Q: The target is a DUF4878 domain-containing protein from an unclassified Campylobacter.

Target sequence: MKKLLSFATLAIMFVACGSDTPDVVVKKCYNAFFEGDAKQFAKCFYFQSEDERREYTKRLTEDLSYIKTKIVEKGGIKSIETNILDISESKAKVSSVITHNNGRTENHKMNLTKINNTWYMDEKF

Starting nanobody, numbered sequentially along the chain: QVQLQESGGGLVQAGGSLRLSCAASGYSISIYNIGWYRQAPGKEREFVAAIGRGGNTKYADSVKGRFTISRDNAKNTVYLQMNSLKPEDTAVYYCAALPPGLPYGIYWGQGTQVTVSS

In silico complex, binder last:
């Protein structure tokens, strides 16, 4: 009993330090975008350097009020649901359903690539 | 702030060609996806073509094989080569810079008119 509790506690600690799954990554990233959180949104993508990520974040932060205004004009977001459609060691595909406050839904698919044990959203095209 | 300016529009005969340019100033566009959109009078704005920050491209079915998008990050510019133009291509053409992974343009140009006469 005591060894099982210690083992379970250690497993929980390692799981808490592990990377998010691809569907959780996509949900967090869409939430950050619709909340206007440029810093958190920039972490969703792989950049060649931290200088590139910092510059991207700076530009989005400078436009934060514009981004929030456009989100509000479109009625805002009620919920985001994500599901893994396909996953391999380094590639994943995630579906998302974005529900607007007026009840309208959007459906998207996102490819992800795992780099250094972290899932990043690929460019959408 | 990134500022986008379209150029290269004009009047052209059906079957002709135009090359549109989208020049960016302020910050580098190397971290954005760039899209071309068009709007004809009385119609909603529609997607034409896009080029990813990694160089991949996508085209609307109506322009595939006739239009080619390219980017020159050193010149901070994106191009749309339009061949075999049709009267149906008549519209104001806009370029936009989009965050990676999302179809929402953050920065938009003012547009350039393309008119294709029959």
């Amino acid at each position: 009993m005591k060894k099982l509790l210690s083992f379970a506690t250690l497993a929980i600690m390692f799981v808490a330090c592990g990377s998010d799954t691809p569907d959780v990554v996509v949900k967090k990233c869409y939430n950050a975008f619709f909340e206007g959180d440029a810093k958190q949104f920039a972490k969703c993508f792989y950049f060649q350097s931290e200088d590139e990520r910092r510059e991207y974040t700076k530009r989005l932060t400078e436009d934060l009020s514009y981004i929030k205004t456009k989100i509000v004009e479109k009625g805002g977001i009620k919920s985001i649901e994500t599901n893994i459609l396909d996953i391999s060691e380094s590639k994943a595909k995630v579906s998302s359903v974005i529900t607007h406050n007026n009840g309208r839904t959007e459906n998207h698919k996102m490819n992800l690539t795992k780099i250094n044990n972290t899932w990043y959203m690929d460019e959408k095209f | 702030q990134v500022q986008l300016q379209e150029s290269g529009g004009g009047l052209v005969q059906a079957g002709g060609s135009l090359r549109l340019s989208c020049a960016a100033s302020g910050y580098s566009i190397s971290i954005y996806n760039i899209g071309w959109y068009r709007q004809a009078p009385g119609k909603e704005r529609e997607f034409v073509a896009a080029i990813g920050r990694g160089g991949n491209t996508k085209y609307a079915d109506s322009v595939k094989g006739r239009f080619t998008i390219s980017r020159d990050n050193a010149k901070n510019t994106v191009y749309l080569q339009m061949n075999s133009l049709k009267p149906e291509d008549t519209a104001v053409y806009y370029c936009a810079a989009l965050p990676p992974g999302l179809p929402y343009g953050i920065y938009w140009g003012q547009g350039t008119q393309v008119t294709v006469s029959s």

A: All structures and binding effects here are computed predictions, not laboratory measurements.

Q: The starting nanobody is the reference. What do I31F in CDR1, G54Y and N56T in CDR2, and G101D in CDR3 do together?

A: The reference has no reliable pose, so the old residues have no assignable contacts. The mutant is predicted to bind worse. It also lacks a dependable pose, leaving the loss unexplained.

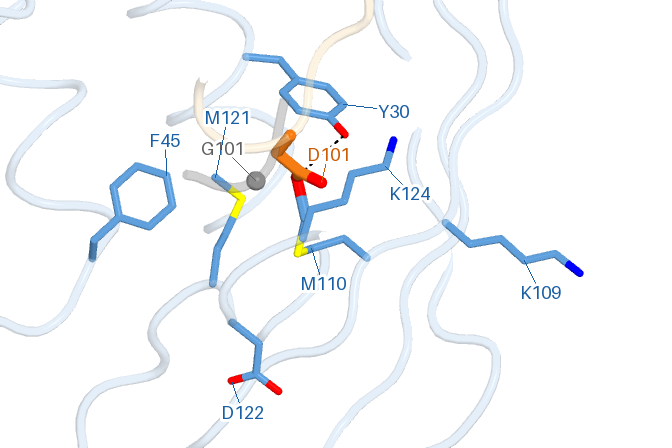
G101D with target residues including Y30, F45 and K124; close-ups show old side chains in gray, new ones in orange and the target in blue. Only one of the repeated predictions is pictured each time, with dashes for its possible hydrogen bonds; only those that persist from model to model count as bonds in the text.

Q: What about A50E, an acid replacing a CDR2 alanine with no known partner?

A: Predicted binding stays about the same. The placement remains uncertain, and the swap is dropped.

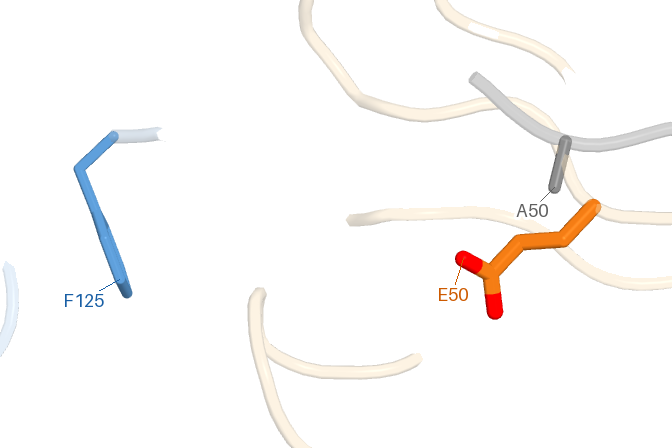
A50E with target F125.

Q: And G52L, at another unplaced CDR2 position?

A: It is computed to be neutral. Adding a hydrophobic side chain here does not settle the pose.

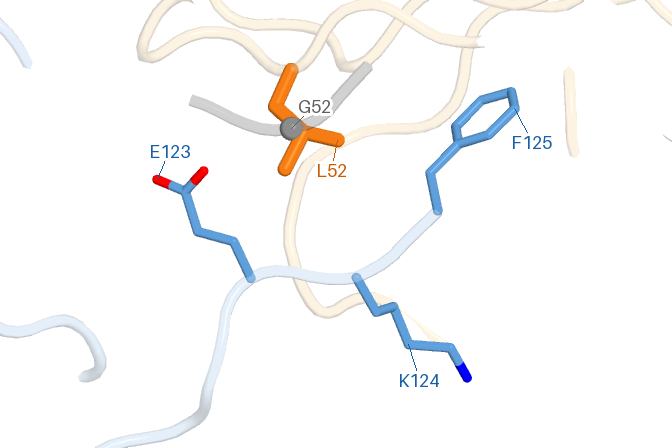
G52L with target E123, K124 and F125.

Q: How do S28L and N33R fare in CDR1, where neither old residue has established contacts?

A: There is no clear predicted change. Binder R33 lies against target E123, K124 and F125, while L28 finds no consistent partner. Reaching the target's C-terminal tail this way apparently isn't enough, and neither swap stays.

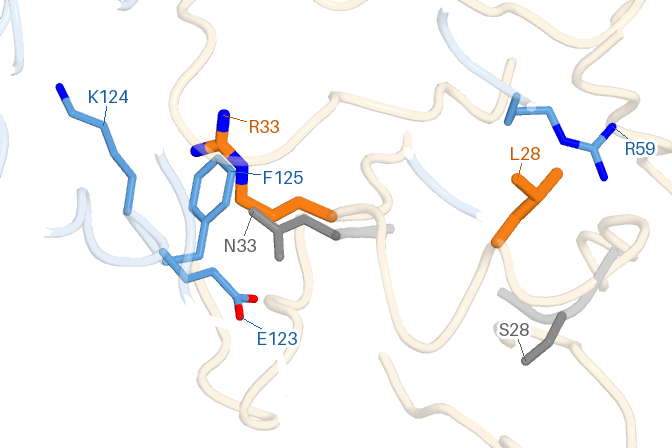
N33R and S28L with target R59, E123, K124 and F125.

Q: Y27D puts an acid in CDR1, and R53K exchanges bases in CDR2. What follows?

A: Neither old residue can be placed, and the mutant is predicted to bind much as before. Its own pose is too uncertain to interpret.

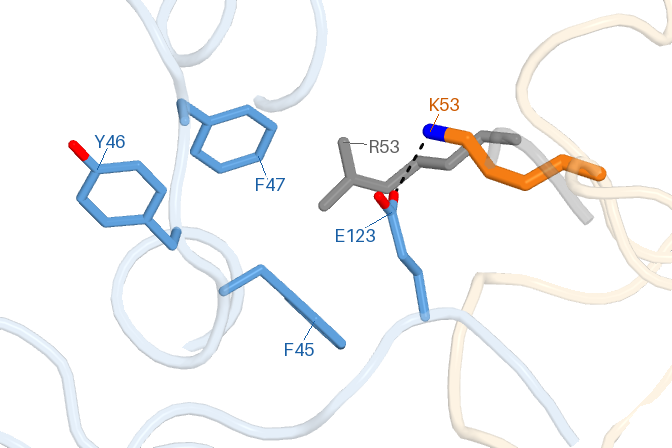
R53K with target F45, Y46, F47 and E123.

Q: What of Y27F, S28D and Y32H in CDR1, with N56S in CDR2?

A: These positions likewise have no defined partners. The set is computed to be neutral and yields no trustworthy pose, so the reference stands.

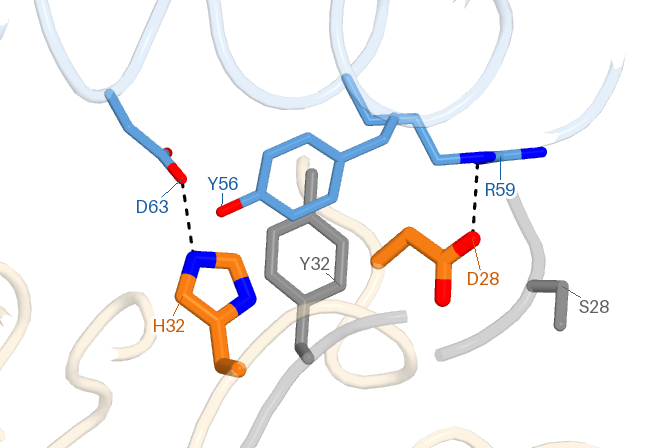
Y32H and S28D with target Y56, R59 and D63.

Q: What does G105R do, replacing a CDR3 glycine with no assigned contacts?

A: It brings a large predicted gain and becomes the reference. The nanobody now has a defined pose, with R105 forming a salt bridge to target D63 and resting against Y66. Arginine's charged tip and long stem suit an acid beside an aromatic ring, which probably anchors the loop on this helix.

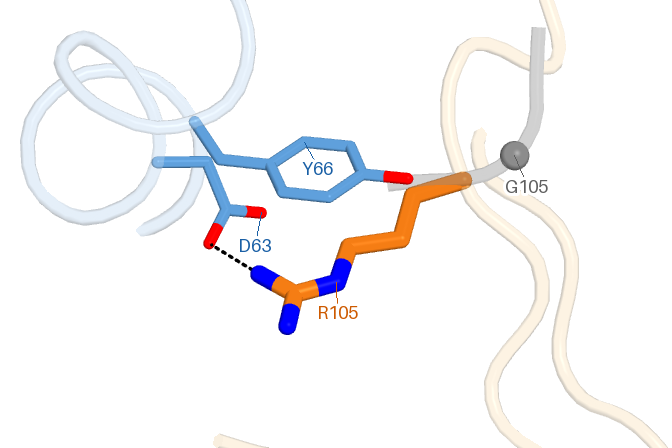
G105R with target D63 and Y66.

Q: Binder L102 in CDR3 sits against target Y30, F33 and F41. What about L102M?

A: Predicted binding is essentially unchanged. Methionine meets the same three rings, so the two similarly sized hydrophobic residues seem interchangeable here. Leucine stays.

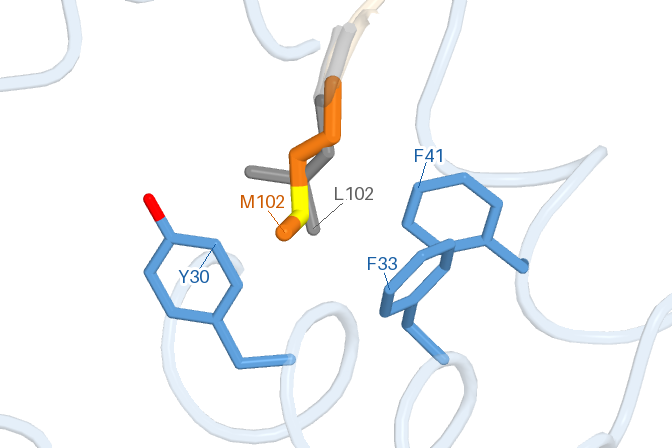
L102M with target Y30, F33 and F41.

Q: What happens with Y32R in CDR1 and Y107L in CDR3?

A: Binder Y32 grazes target R59, and Y107 hydrogen bonds to target D63. The pair is predicted to weaken binding greatly, and no reliable pose survives. Leucine cannot make that hydrogen bond, and arginine may repel R59, but their effects cannot be separated.

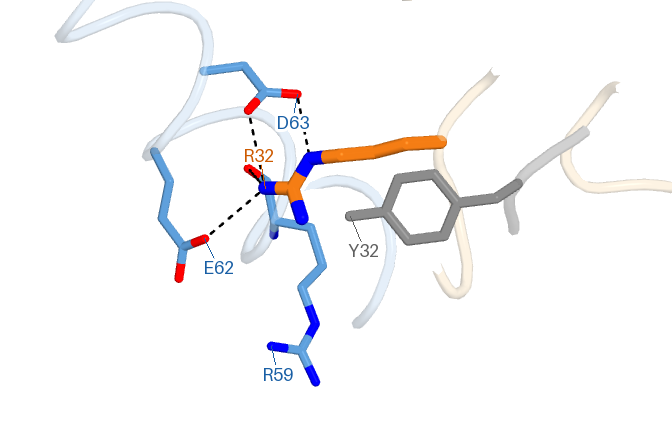
Y32R with target R59, E62 and D63.

Q: Binder Y27 lies along target R59 and hydrogen bonds to it and to E62. How does Y27K do?

A: It is computed to be unfavorable. Lysine forms salt bridges with target E62 and D63, but the pose shifts. Binder I31 leaves target E52 and E55, and binder R53 loses its hydrogen bond to the target's Y46 backbone. The new charge pairs apparently don't repay those losses.

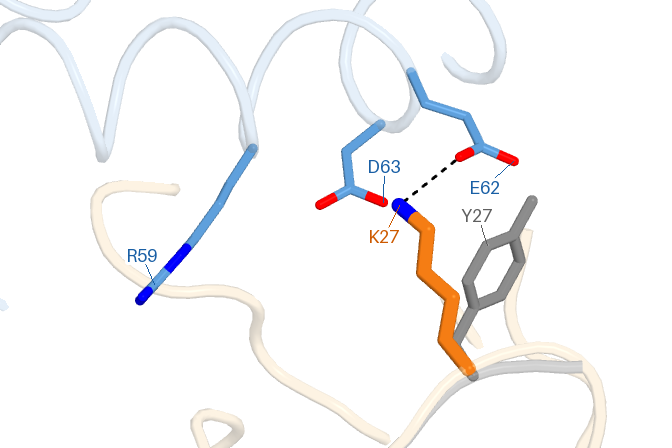
Y27K with target R59, E62 and D63, the old binder overlaid on the new pose.

Q: What about P99L together with L102M in CDR3?

A: Binder P99 only brushes target Y56, while L102 meets the three aromatic rings. This mutant is predicted to bind better and becomes the reference. L99 nestles against target Y56, R59 and L60, and M102 now touches F33, L60, D63, L64 and I67. Binder P100 gains target F45, although binder Y27 and Y104 each give up a hydrogen bond.

Fuller hydrophobic contact along the helix is the likely benefit. Since L102M alone was neutral, P99L seems necessary, by itself or in concert with methionine.

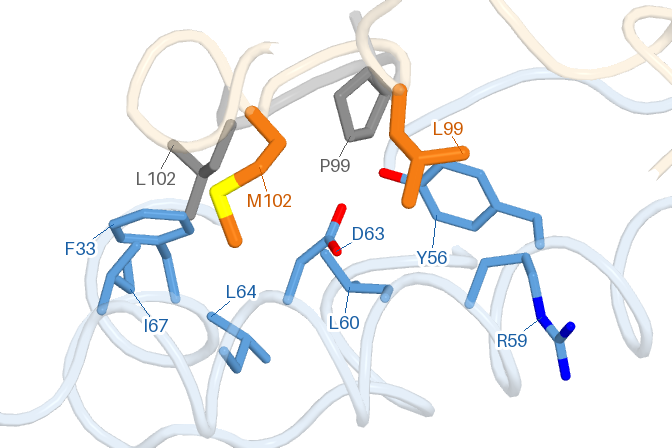
L102M and P99L with target F33, Y56, R59, L60, D63, L64 and I67, the old binder overlaid on the new pose.

Q: How do Y27T, L99F, P100A and M102I fare together?

A: Binder Y27 holds target R59, and L99 and M102 have the contacts just described. P100 touches target F45, Y56 and E123, and its backbone hydrogen bonds to Y56. The result is a large predicted loss.

T27 has no lasting contact, and A100 lacks the hydrogen bond. F99 moves to target L60, D63 and I67, while I102 sits by Y30, F33 and F41. The loop's fit probably depends on shape as well as hydrophobicity, though no single swap can be blamed.

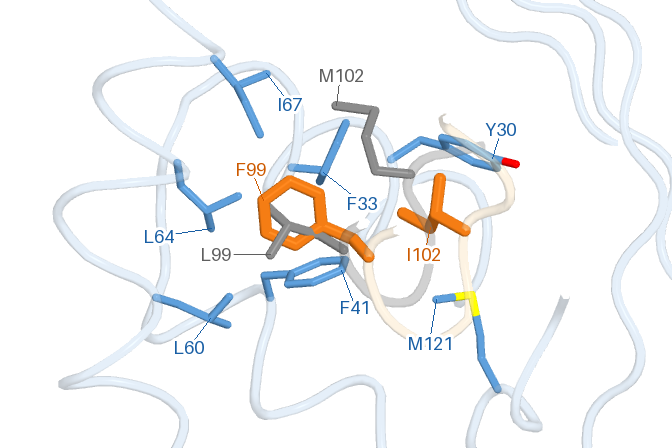
M102I and L99F with target Y30, F33, F41, L60, L64 and I67, the old binder overlaid on the new pose.

Q: Binder Y104 in CDR3 rests on target F33 and I67. What does removing its hydroxyl with Y104F do?

A: It is predicted to weaken binding. The ring keeps both partners, and binder R105 recovers a salt bridge to target D63 that the reference lacks. However, L99 loses target L60, and M102 loses L64. The loop may sit less snugly, but the contacts don't reveal the hydroxyl's role.

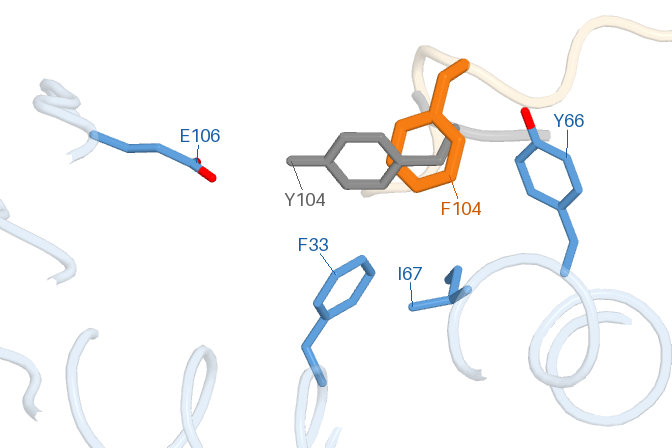
Y104F with target F33, Y66 and I67, and nearby E106.

Q: What about G52M, G54R and N56S in CDR2, with L98N in CDR3?

A: Binder N56 touches target F125 and G52 skims it, while G54 and L98 have no regular partners. The combination is computed to be favorable and becomes the reference.

M52 spreads across target E123, K124 and F125, and R54 leans on Y46. S56 loses contact, and N98 just reaches F125. Binder N33 gains a hydrogen bond to target E123, and framework residues Y37 and F47 close around F125. Enclosing the target's tail plausibly helps, though the credit belongs to the set.

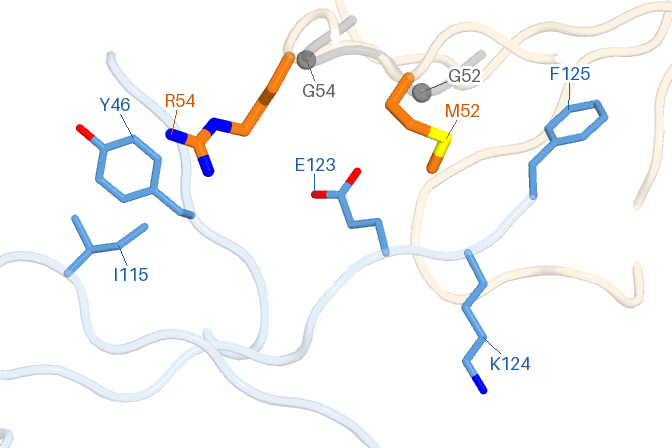
G52M and G54R with target Y46, I115, E123, K124 and F125.

Q: Binder R105 lies against target D63 and Y66. What does R105W do?

A: The mutant is predicted to bind far worse. Tryptophan finds no stable contact, and the pose shifts. Some hydrogen bonds appear elsewhere, but binder N33 and Y37 lose their hold on the target's tail. With glycine also faring poorly here, arginine's charge and flexible reach seem to matter more than bulk.

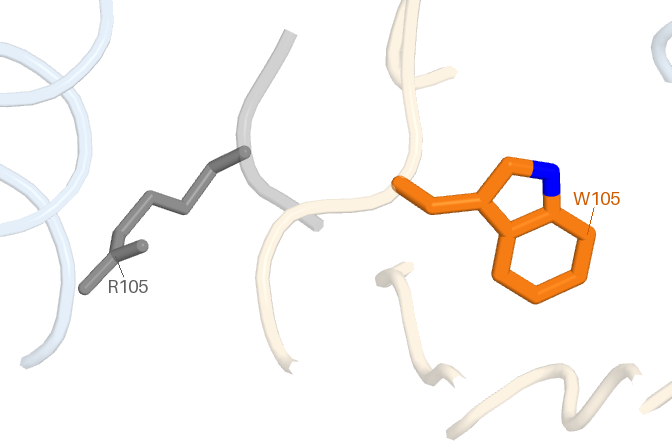
R105W with the old binder overlaid on the new pose and no target residue near enough to draw.

Q: And N33Y, R53Y, R54L and A96I, spread across the three CDRs?

A: Binder N33 hydrogen bonds to target E123 and touches F125, which A96 grazes. R53 forms a salt bridge with E123, hydrogen bonds to the target's Y46 backbone and contacts target F47. R54 rests on Y46.

The swaps are computed to be strongly unfavorable, leaving no dependable pose. Lost polar partners for E123 and crowding near F125 are plausible causes, neither tested alone.

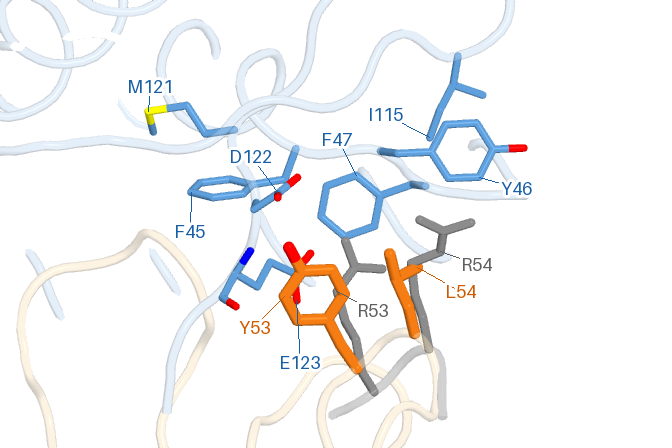
R53Y and R54L with target F45, Y46, F47 and E123, the mutant overlaid on the earlier pose.

Q: Which design comes out best overall?

A: The one carrying G52M, G54R, N56S, L98N, P99L, L102M and G105R. It is predicted to bind far better than the start, with a confidently modelled interface.

Final sequence: QVQLQESGGGLVQAGGSLRLSCAASGYSISIYNIGWYRQAPGKEREFVAAIMRRGSTKYADSVKGRFTISRDNAKNTVYLQMNSLKPEDTAVYYCAANLPGMPYRIYWGQGTQVTVSS

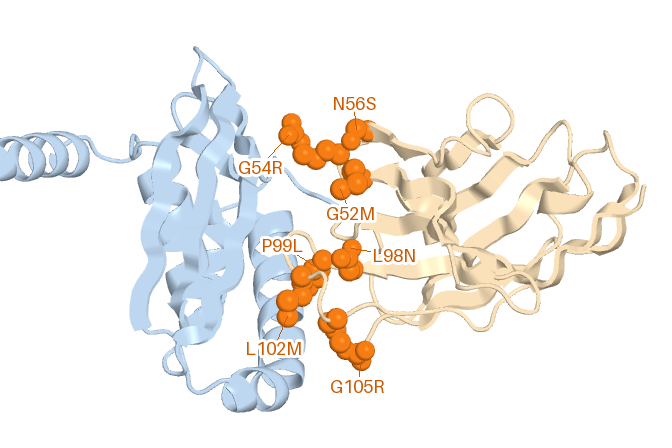
The final complex, with the target pale blue, the binder pale orange and side chains that differ from the start as orange spheres.

Q: What does this target want from a binder?

A: The predictions most clearly favor arginine at binder position 105, beside target D63 and Y66. They also favor fitted hydrophobic residues in CDR3, with L99, P100, M102 and Y104 covering target F33, F45, Y56, L60, L64 and I67. Tyrosines at binder positions 27 and 107 supply hydrogen bonds to target R59 and D63.

At the target's tail, the favored design offers polar N33 and R53 to E123, and surrounds F125 with Y37, F47, A50 and M52. Binder R54 covers target Y46.

The predictions argue against tryptophan at 105, lysine at 27 and phenylalanine at 104. They also discourage combined swaps that reshape the CDR3 packing or strip polar partners from target D63 and E123.